Q: What can we learn from this target and antibody Fv?
Target, trigger factor from Pseudomonadota: MNAQHPVPPARKLADFEGHWSLTRDIVHENGPPAFFEGEAHWTPQGDNLAYLEAGLLTVKGLAPIQGERRYLWGPDLTVYFEDGRVFHHVPARGGPVSHWCDPDQYDGRYDFTHWPSFEVEWQVSGPRKAYRMTSTYRRV
Starting Fv: VH: QVQLQQSGAELVRPGASVTLSCKASGYTFTAYLMHWVKQTPVHGLEWIGTIAPKNGEAAYNQKFKGKAILTAGKSSSTAYMELRSLTSEDSAVYYCTGWFIFGDYWGQGTLVTVSA VL: DVVMTQTPLSLPVSLGDQASISCRSSQSLVFFDGESFLHWYLQKPGQSPNLLIYKATNRSSGVPDRFSGSGSGTDFTLKISRVEAEDLGVYFCSQVLYYPLTFGGGTKLEIK

Predicted starting complex, target first:
Amino acid sequence: MNAQHPVPPARKLADFEGHWSLTRDIVHENGPPAFFEGEAHWTPQGDNLAYLEAGLLTVKGLAPIQGERRYLWGPDLTVYFEDGRVFHHVPARGGPVSHWCDPDQYDGRYDFTHWPSFEVEWQVSGPRKAYRMTSTYRRV
Amino acid sequence: QVQLQQSGAELVRPGASVTLSCKASGYTFTAYLMHWVKQTPVHGLEWIGTIAPKNGEAAYNQKFKGKAILTAGKSSSTAYMELRSLTSEDSAVYYCTGWFIFGDYWGQGTLVTVSA
Amino acid sequence: DVVMTQTPLSLPVSLGDQASISCRSSQSLVFFDGESFLHWYLQKPGQSPNLLIYKATNRSSGVPDRFSGSGSGTDFTLKISRVEAEDLGVYFCSQVLYYPLTFGGGTKLEIK
């Protein structure tokens, strides 16, 4: 194999600041597919960026489900839950991440190769849940 | 701070129509659904319908199809409900409410009284 | 339609008592992530309903920890560990997983 893919530039926290459209495909192990559509914002908060996503989750046969998630992103690309616990560390050039949230395992991957568009995938595995999420961010 | 401010009480005659409003502030109006709920002593709380302000699409409880029409003004961040062909059975308190993951917000309610 | 059945319809208590309110749905409210899409509200006299508990077990912001929600699937319970005067009013459960969205008939918490 002779094709080469350039190594993506290292991302900095400031690269994320602003308003993004967000779509997310969700596949449950034993359920119908779900689709999320909404917006994501990284907004200055001290030396950090406050992350907010909001939108609607659609599953055939169900009422639309309002979704919202909040995190804090630090200058070293550490992502925190609102209560200050560490969620994960974003690899500056993309790549794998993981997080153990007893009893669930979160295995993720950041893909910055099409910047400013980027993808984040999570595989969630636990005794009561198993699903894969693929999120696509695009600047608005 | 999230607020839903509803229009004032209405005293209307049978057969007329009325439009109620719900002005939203403190959040991104187009990112969230808006619901309308009727309250009477006899029937308690009844969901009338839901509007998505982003695209104006609405879903209705079958009981209220043809009675209620939901619309939204994106630039004014205001949801509207028209009640048509009013009868005494439409006398109630009507609420707008937004449902968020960490809680919901309700307007203060609008009393509609239908009297000859 | 998902029917929400609350019991009791009236719950007389003395201040400081524990109170327990039941809500049953005619079908499962469990979403594929394992969460139950059942909410609890309190409507105090002359006020709008206020959210107490969302997704069966989660207290809304500012709600005292004497309120707790439990249950999953079709059977749900709201408990108040020590009733205070400010807790009096009508409690409603609601399901938000299926259209039409539906409410329980209410439980009036009142002083003996």

A: The site spans strand residues, including Glu39, His41, Ala54, Leu56, Ile65, Gln66 and Glu68, and loops carrying Gly31, Pro32 and Leu62 to Pro64. Binder residues are marked VH or VL, numbered sequentially along each chain; unmarked residues are the target's. All structures and binding effects here are computed, not measured.

Q: The first trial pairs VL p.Leu97Thr with VL p.Leu101Arg, in CDR-L3. VL Leu97 packs against Leu62 and shares a backbone hydrogen bond with Ala63, which VL Leu101 grazes. What happens?

A: The pair is predicted to diminish binding sharply. No reliable pose emerges, so new contacts are unknown. Polar side chains may suit this nonpolar loop poorly.

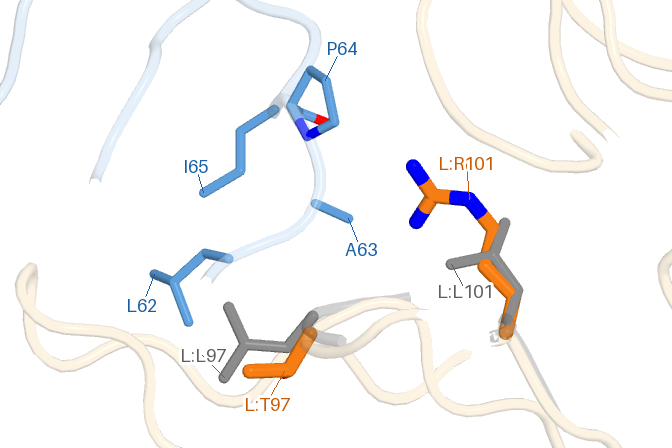
VL p.Leu97Thr and VL p.Leu101Arg, overlaid on the earlier pose near Leu62 and Ala63, with old side chains gray, new ones orange and target residues blue. Each close-up shows one of several predicted models, with close polar atoms joined by dashes; only those that persist from model to model count as bonds in the text.

Q: Next come VH p.Thr28Ile, VH p.Lys54Arg and VH p.Ile101Ser. VH Thr28 has no steady contact, VH Lys54 brushes Glu37, and VH Ile101 lies against Gln66, Gly67 and Glu68.

A: This variant is predicted to bind better and becomes the running best. VH Ile28 reaches His41, VH Arg54 forms a salt bridge with Glu37, and VH Ser101 hydrogen-bonds to Glu68. Polar partners plausibly suit these glutamates, though no edit can be credited alone.

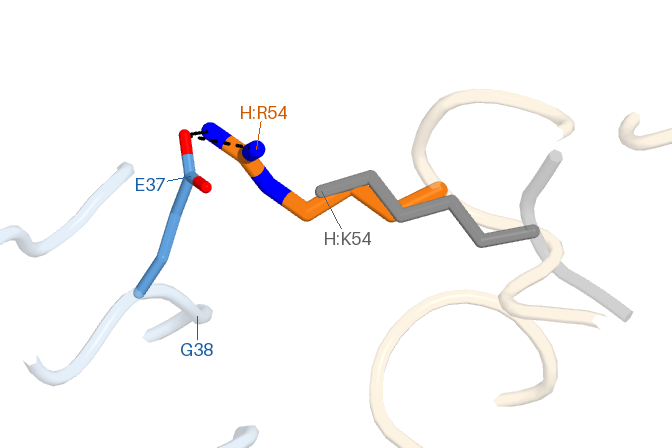
VH p.Lys54Arg beside Glu37 and Gly38.

Q: What about VL p.Phe31Leu? That CDR-L1 ring sits among Leu57, Val59, Leu62 and Ile65.

A: It is predicted to destabilize the complex greatly. VL Leu31 retains only Ile65, suggesting that leucine is too small to span this hydrophobic patch.

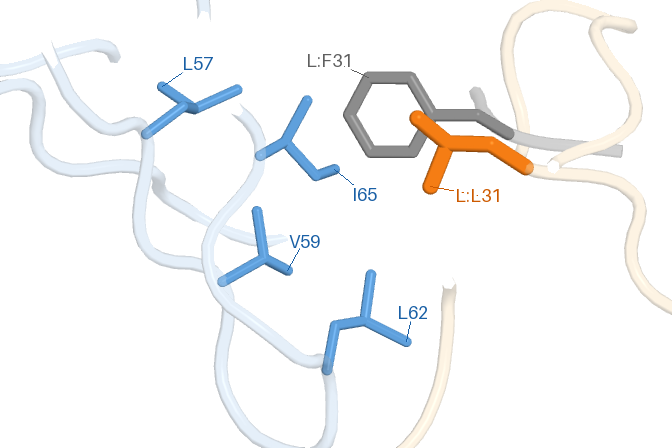
VL p.Phe31Leu among Leu57, Val59, Leu62 and Ile65.

Q: And VH p.Ile28Pro, VH p.Tyr32Ser and VH p.Arg54Lys together? VH Ile28 touches His41, VH Arg54 pairs with Glu37, and VH Tyr32 covers Ala54 and Gln66 while hydrogen-bonding to Glu68.

A: The variant is predicted to bind worse. VH Lys54 keeps the salt bridge, but VH Pro28 and VH Ser32 only skim the target. The backbone bond from VH Ala31 to Gln66 disappears, while VH Trp99 gains one. Lost CDR-H1 packing probably contributes.

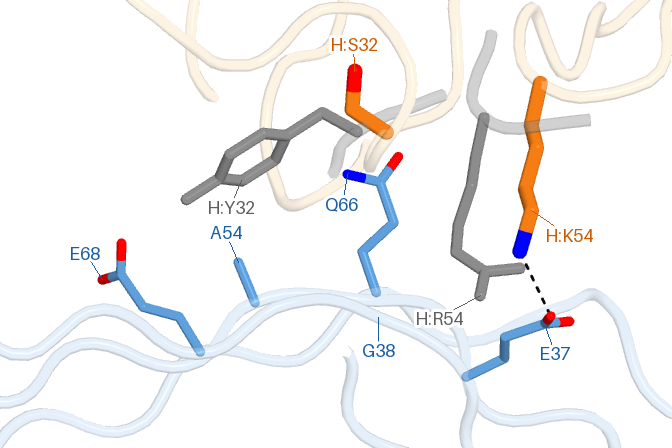
VH p.Tyr32Ser and VH p.Arg54Lys with Glu37, Ala54, Gln66 and Glu68.

Q: How do VH p.Ala31Leu and VL p.Tyr99Leu fare? VH Ala31 touches Ala54 and bonds through its backbone to Gln66; VL Tyr99 rests on Ala63 and Pro64.

A: Predicted binding is about the same, so neither is kept. Both leucines preserve those contacts, and VH Leu31 adds Glu39, although VH Thr30 loses its hydrogen bond there. The edits may be neutral or may cancel.

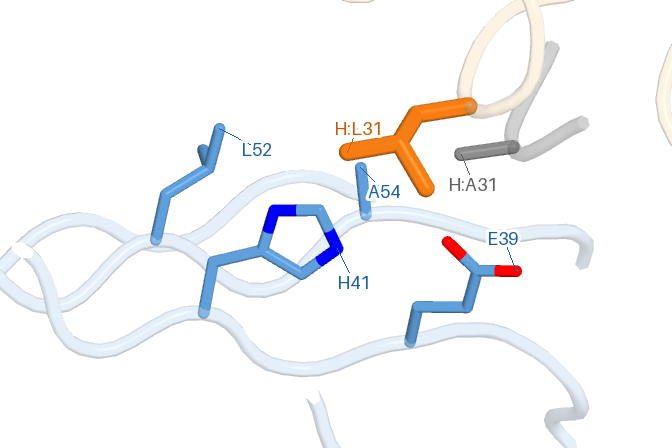
VH p.Ala31Leu near Glu39, His41 and Ala54.

Q: What does VH p.Ile28Trp do, where the isoleucine meets His41?

A: It is predicted to leave binding essentially unchanged, and the running best stands. The indole spreads over Glu39, His41, Leu52 and Ala54, but broader contact apparently adds little here.

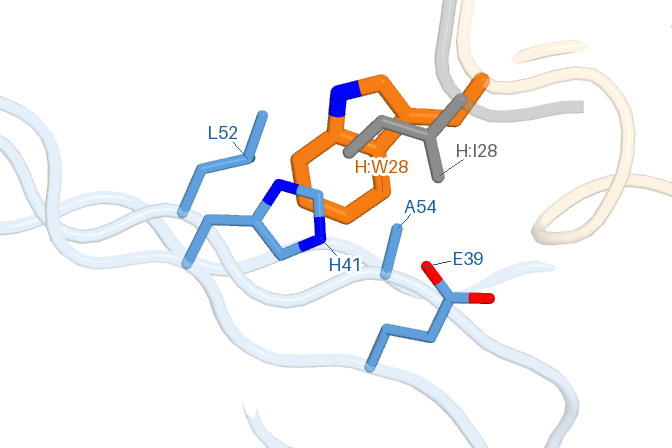
VH p.Ile28Trp with Glu39, His41, Leu52 and Ala54.

Q: Now VH p.Ala31Leu comes alone, again replacing the alanine against Ala54 and Gln66.

A: This edit is predicted to boost binding and joins the running best. VH Leu31 keeps those contacts and adds packing on Glu39, which seemingly outweighs the lost VH Thr30 hydrogen bond. By inference, VL p.Tyr99Leu offsets this gain when the two are paired.

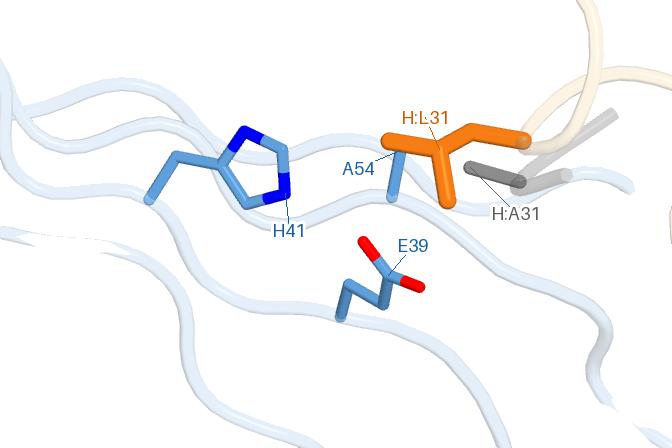
VH p.Ala31Leu beside Glu39, His41 and Ala54.

Q: What of VH p.Phe102Lys with VL p.Val96Ile? VH Phe102, in CDR-H3, leans on Glu68, and VL Val96 grazes Ala63.

A: Together they are predicted to stabilize the complex, and both are carried forward. VH Lys102 has no steady contact and VL Ile96 still only grazes Ala63, so the contacts do not explain the gain.

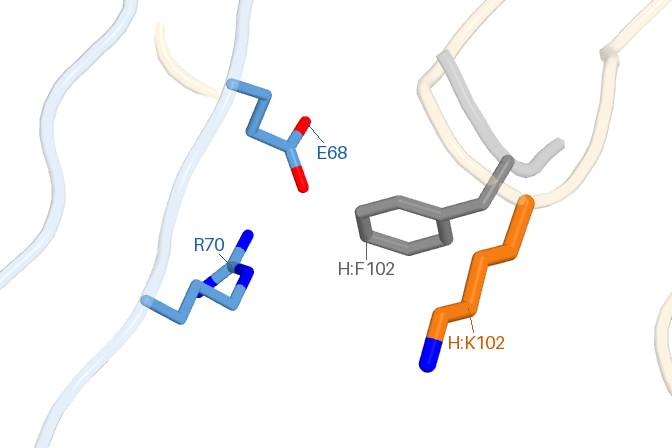
VH p.Phe102Lys near Glu68 and Arg70.

Q: The next trial combines VH p.Ile28Ala, VH p.Leu31Thr and VH p.Leu33Gly. The old side chains cover His41, Glu39, Ala54 and Leu56, and both leucines make backbone bonds to Gln66.

A: The trio is predicted to bind far worse, with no dependable pose. Shrinking these side chains together probably strips CDR-H1 of its packing, and glycine may also loosen the backbone.

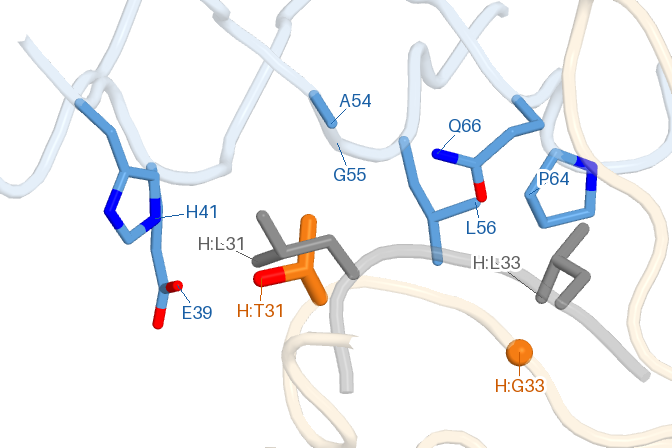
VH p.Leu31Thr and VH p.Leu33Gly with Glu39, Ala54, Leu56 and Gln66.

Q: And VL p.Asp33Gly, at a CDR-L1 position without a steady partner?

A: Predicted binding hardly changes, and the edit is dropped. The glycine also makes no steady contact. VL Phe32 slips off Val59, apparently at little cost.

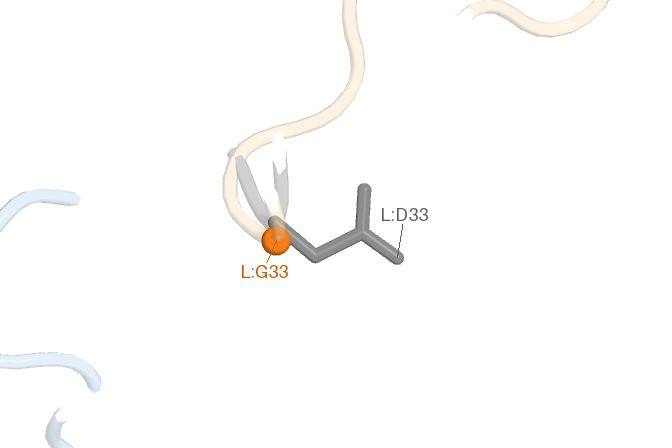
VL p.Asp33Gly, with no target residue close enough to draw.

Q: How about VH p.Tyr32Gln with VL p.Tyr99Leu? VH Tyr32 covers Ala54, Gln66 and Glu68, hydrogen-bonding to the last; VL Tyr99 covers Ala63 and Pro64.

A: These edits are predicted to diminish binding severely. VH Gln32 keeps only Gln66 and VL Leu99 only Ala63, though VH Leu33 gains packing on Gln66. Both rings probably matter, with VH Tyr32 supplying a broad face and a hydroxyl for Glu68.

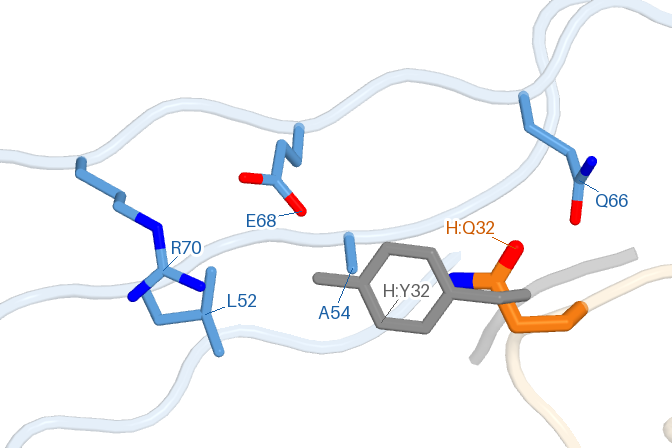
VH p.Tyr32Gln with Ala54, Gln66 and Glu68.

Q: What follows from VH p.Leu33Asp? The leucine meets Leu56, and its backbone bonds to Gln66.

A: The complex is predicted to be strongly destabilized. VH Asp33 retains both contacts, so the likely cost is chemical: a carboxylate must shed water to lie against hydrophobic Leu56.

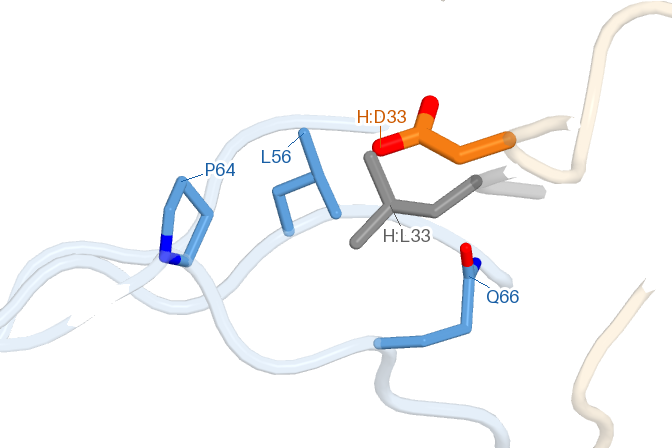
VH p.Leu33Asp with Leu56, Pro64 and Gln66.

Q: Consider VH p.Leu33Met, VH p.Phe100Trp and VL p.Leu97Phe. VH Leu33 engages Leu56 and Gln66, VH Phe100 brushes Glu68, and VL Leu97 engages Leu62 and Ala63.

A: The variant is predicted to bind about equally well and is not adopted. VH Met33 adds packing on Pro64 and Gln66, VH Trp100 settles against Glu68, and VL Phe97 preserves the old contacts, while VL Phe32 loses Val59. Larger hydrophobic residues seem tolerated together.

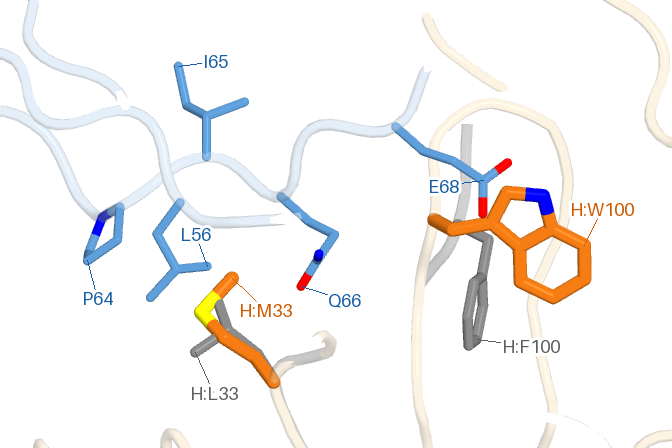
VH p.Leu33Met and VH p.Phe100Trp with Leu56, Pro64, Gln66 and Glu68.

Q: And VH p.Leu33Met with VL p.Phe32His? VH Leu33 again starts against Leu56 and Gln66, while VL Phe32 lies over Gly31, Pro32 and Val59.

A: This pair is predicted to diminish binding. VH Met33 makes the same added contacts, but VL His32 holds only Pro32. The smaller, more polar ring is the likelier cause, though it is never tested alone.

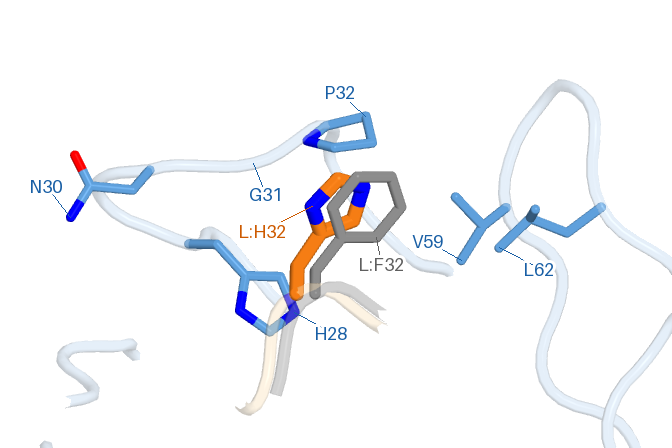
VL p.Phe32His near Gly31, Pro32 and Val59.

Q: What about VL p.Gly34Tyr, VL p.Tyr98Lys and VL p.Tyr99Pro? VL Gly34 has no steady contact, VL Tyr98 rests on Leu62, and VL Tyr99 on Ala63 and Pro64.

A: The combination is predicted to bind worse. VL Tyr34 hydrogen-bonds to Asn30 and touches Arg128, and VL Asp33 reaches Lys129 and Tyr131. However, VL Lys98 only skims Leu62, VL Pro99 trades Pro64 for Leu62, VL Phe31 loses Leu57, and VL Phe32 loses Pro32 and Val59. The new contacts apparently cannot replace the aromatic packing.

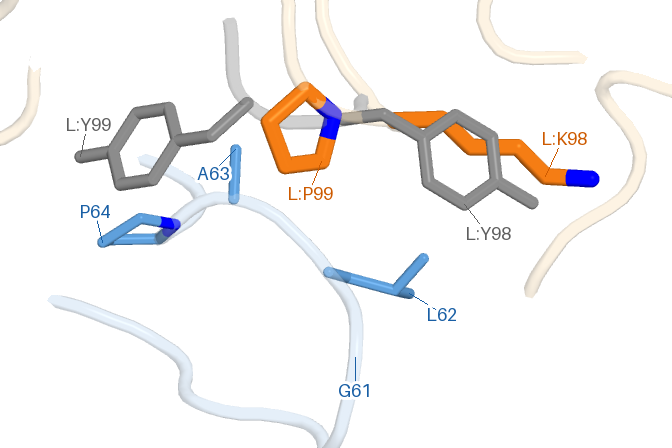
VL p.Tyr98Lys and VL p.Tyr99Pro beside Leu62, Ala63 and Pro64.

Q: Which design is best overall?

A: The one carrying VH p.Thr28Ile, VH p.Ala31Leu, VH p.Lys54Arg, VH p.Ile101Ser, VH p.Phe102Lys and VL p.Val96Ile. It is predicted to bind far better than the start, with a confidently modelled interface.
Final Fv: VH: QVQLQQSGAELVRPGASVTLSCKASGYIFTLYLMHWVKQTPVHGLEWIGTIAPRNGEAAYNQKFKGKAILTAGKSSSTAYMELRSLTSEDSAVYYCTGWFSKGDYWGQGTLVTVSA VL: DVVMTQTPLSLPVSLGDQASISCRSSQSLVFFDGESFLHWYLQKPGQSPNLLIYKATNRSSGVPDRFSGSGSGTDFTLKISRVEAEDLGVYFCSQILYYPLTFGGGTKLEIK

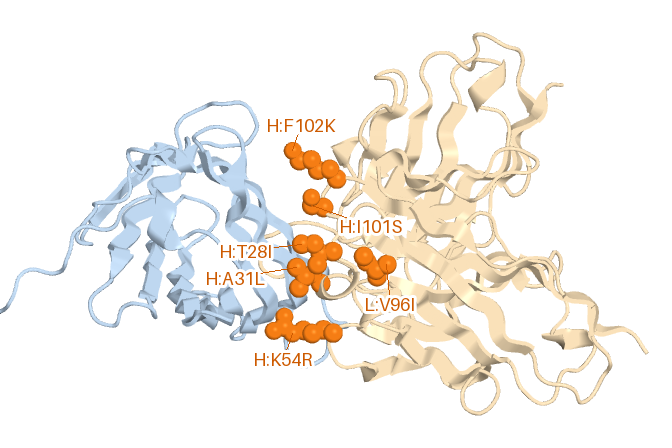
The final complex, with the target pale blue, the binder pale orange and changed side chains as orange spheres.

Q: What does this target want from a binder?

A: Along the strands, the predictions favor leucine at VH 31 over Glu39 and Ala54, tyrosine at VH 32 bonding to Glu68, and a hydrophobic residue at VH 33 against Leu56, with backbone bonds to Gln66 on either side. VH 28 accepts isoleucine or tryptophan against His41.

Around the loops, they favor phenylalanines at VL 31 and VL 32, a hydrophobic VL 97 whose backbone bonds to Ala63, and tyrosines at VL 98 and VL 99 covering Leu62 to Pro64, although only VL 31 is tested alone. They disfavor shrinking these aromatics, trimming CDR-H1, placing a negative charge against Leu56, and trading central packing for peripheral contacts.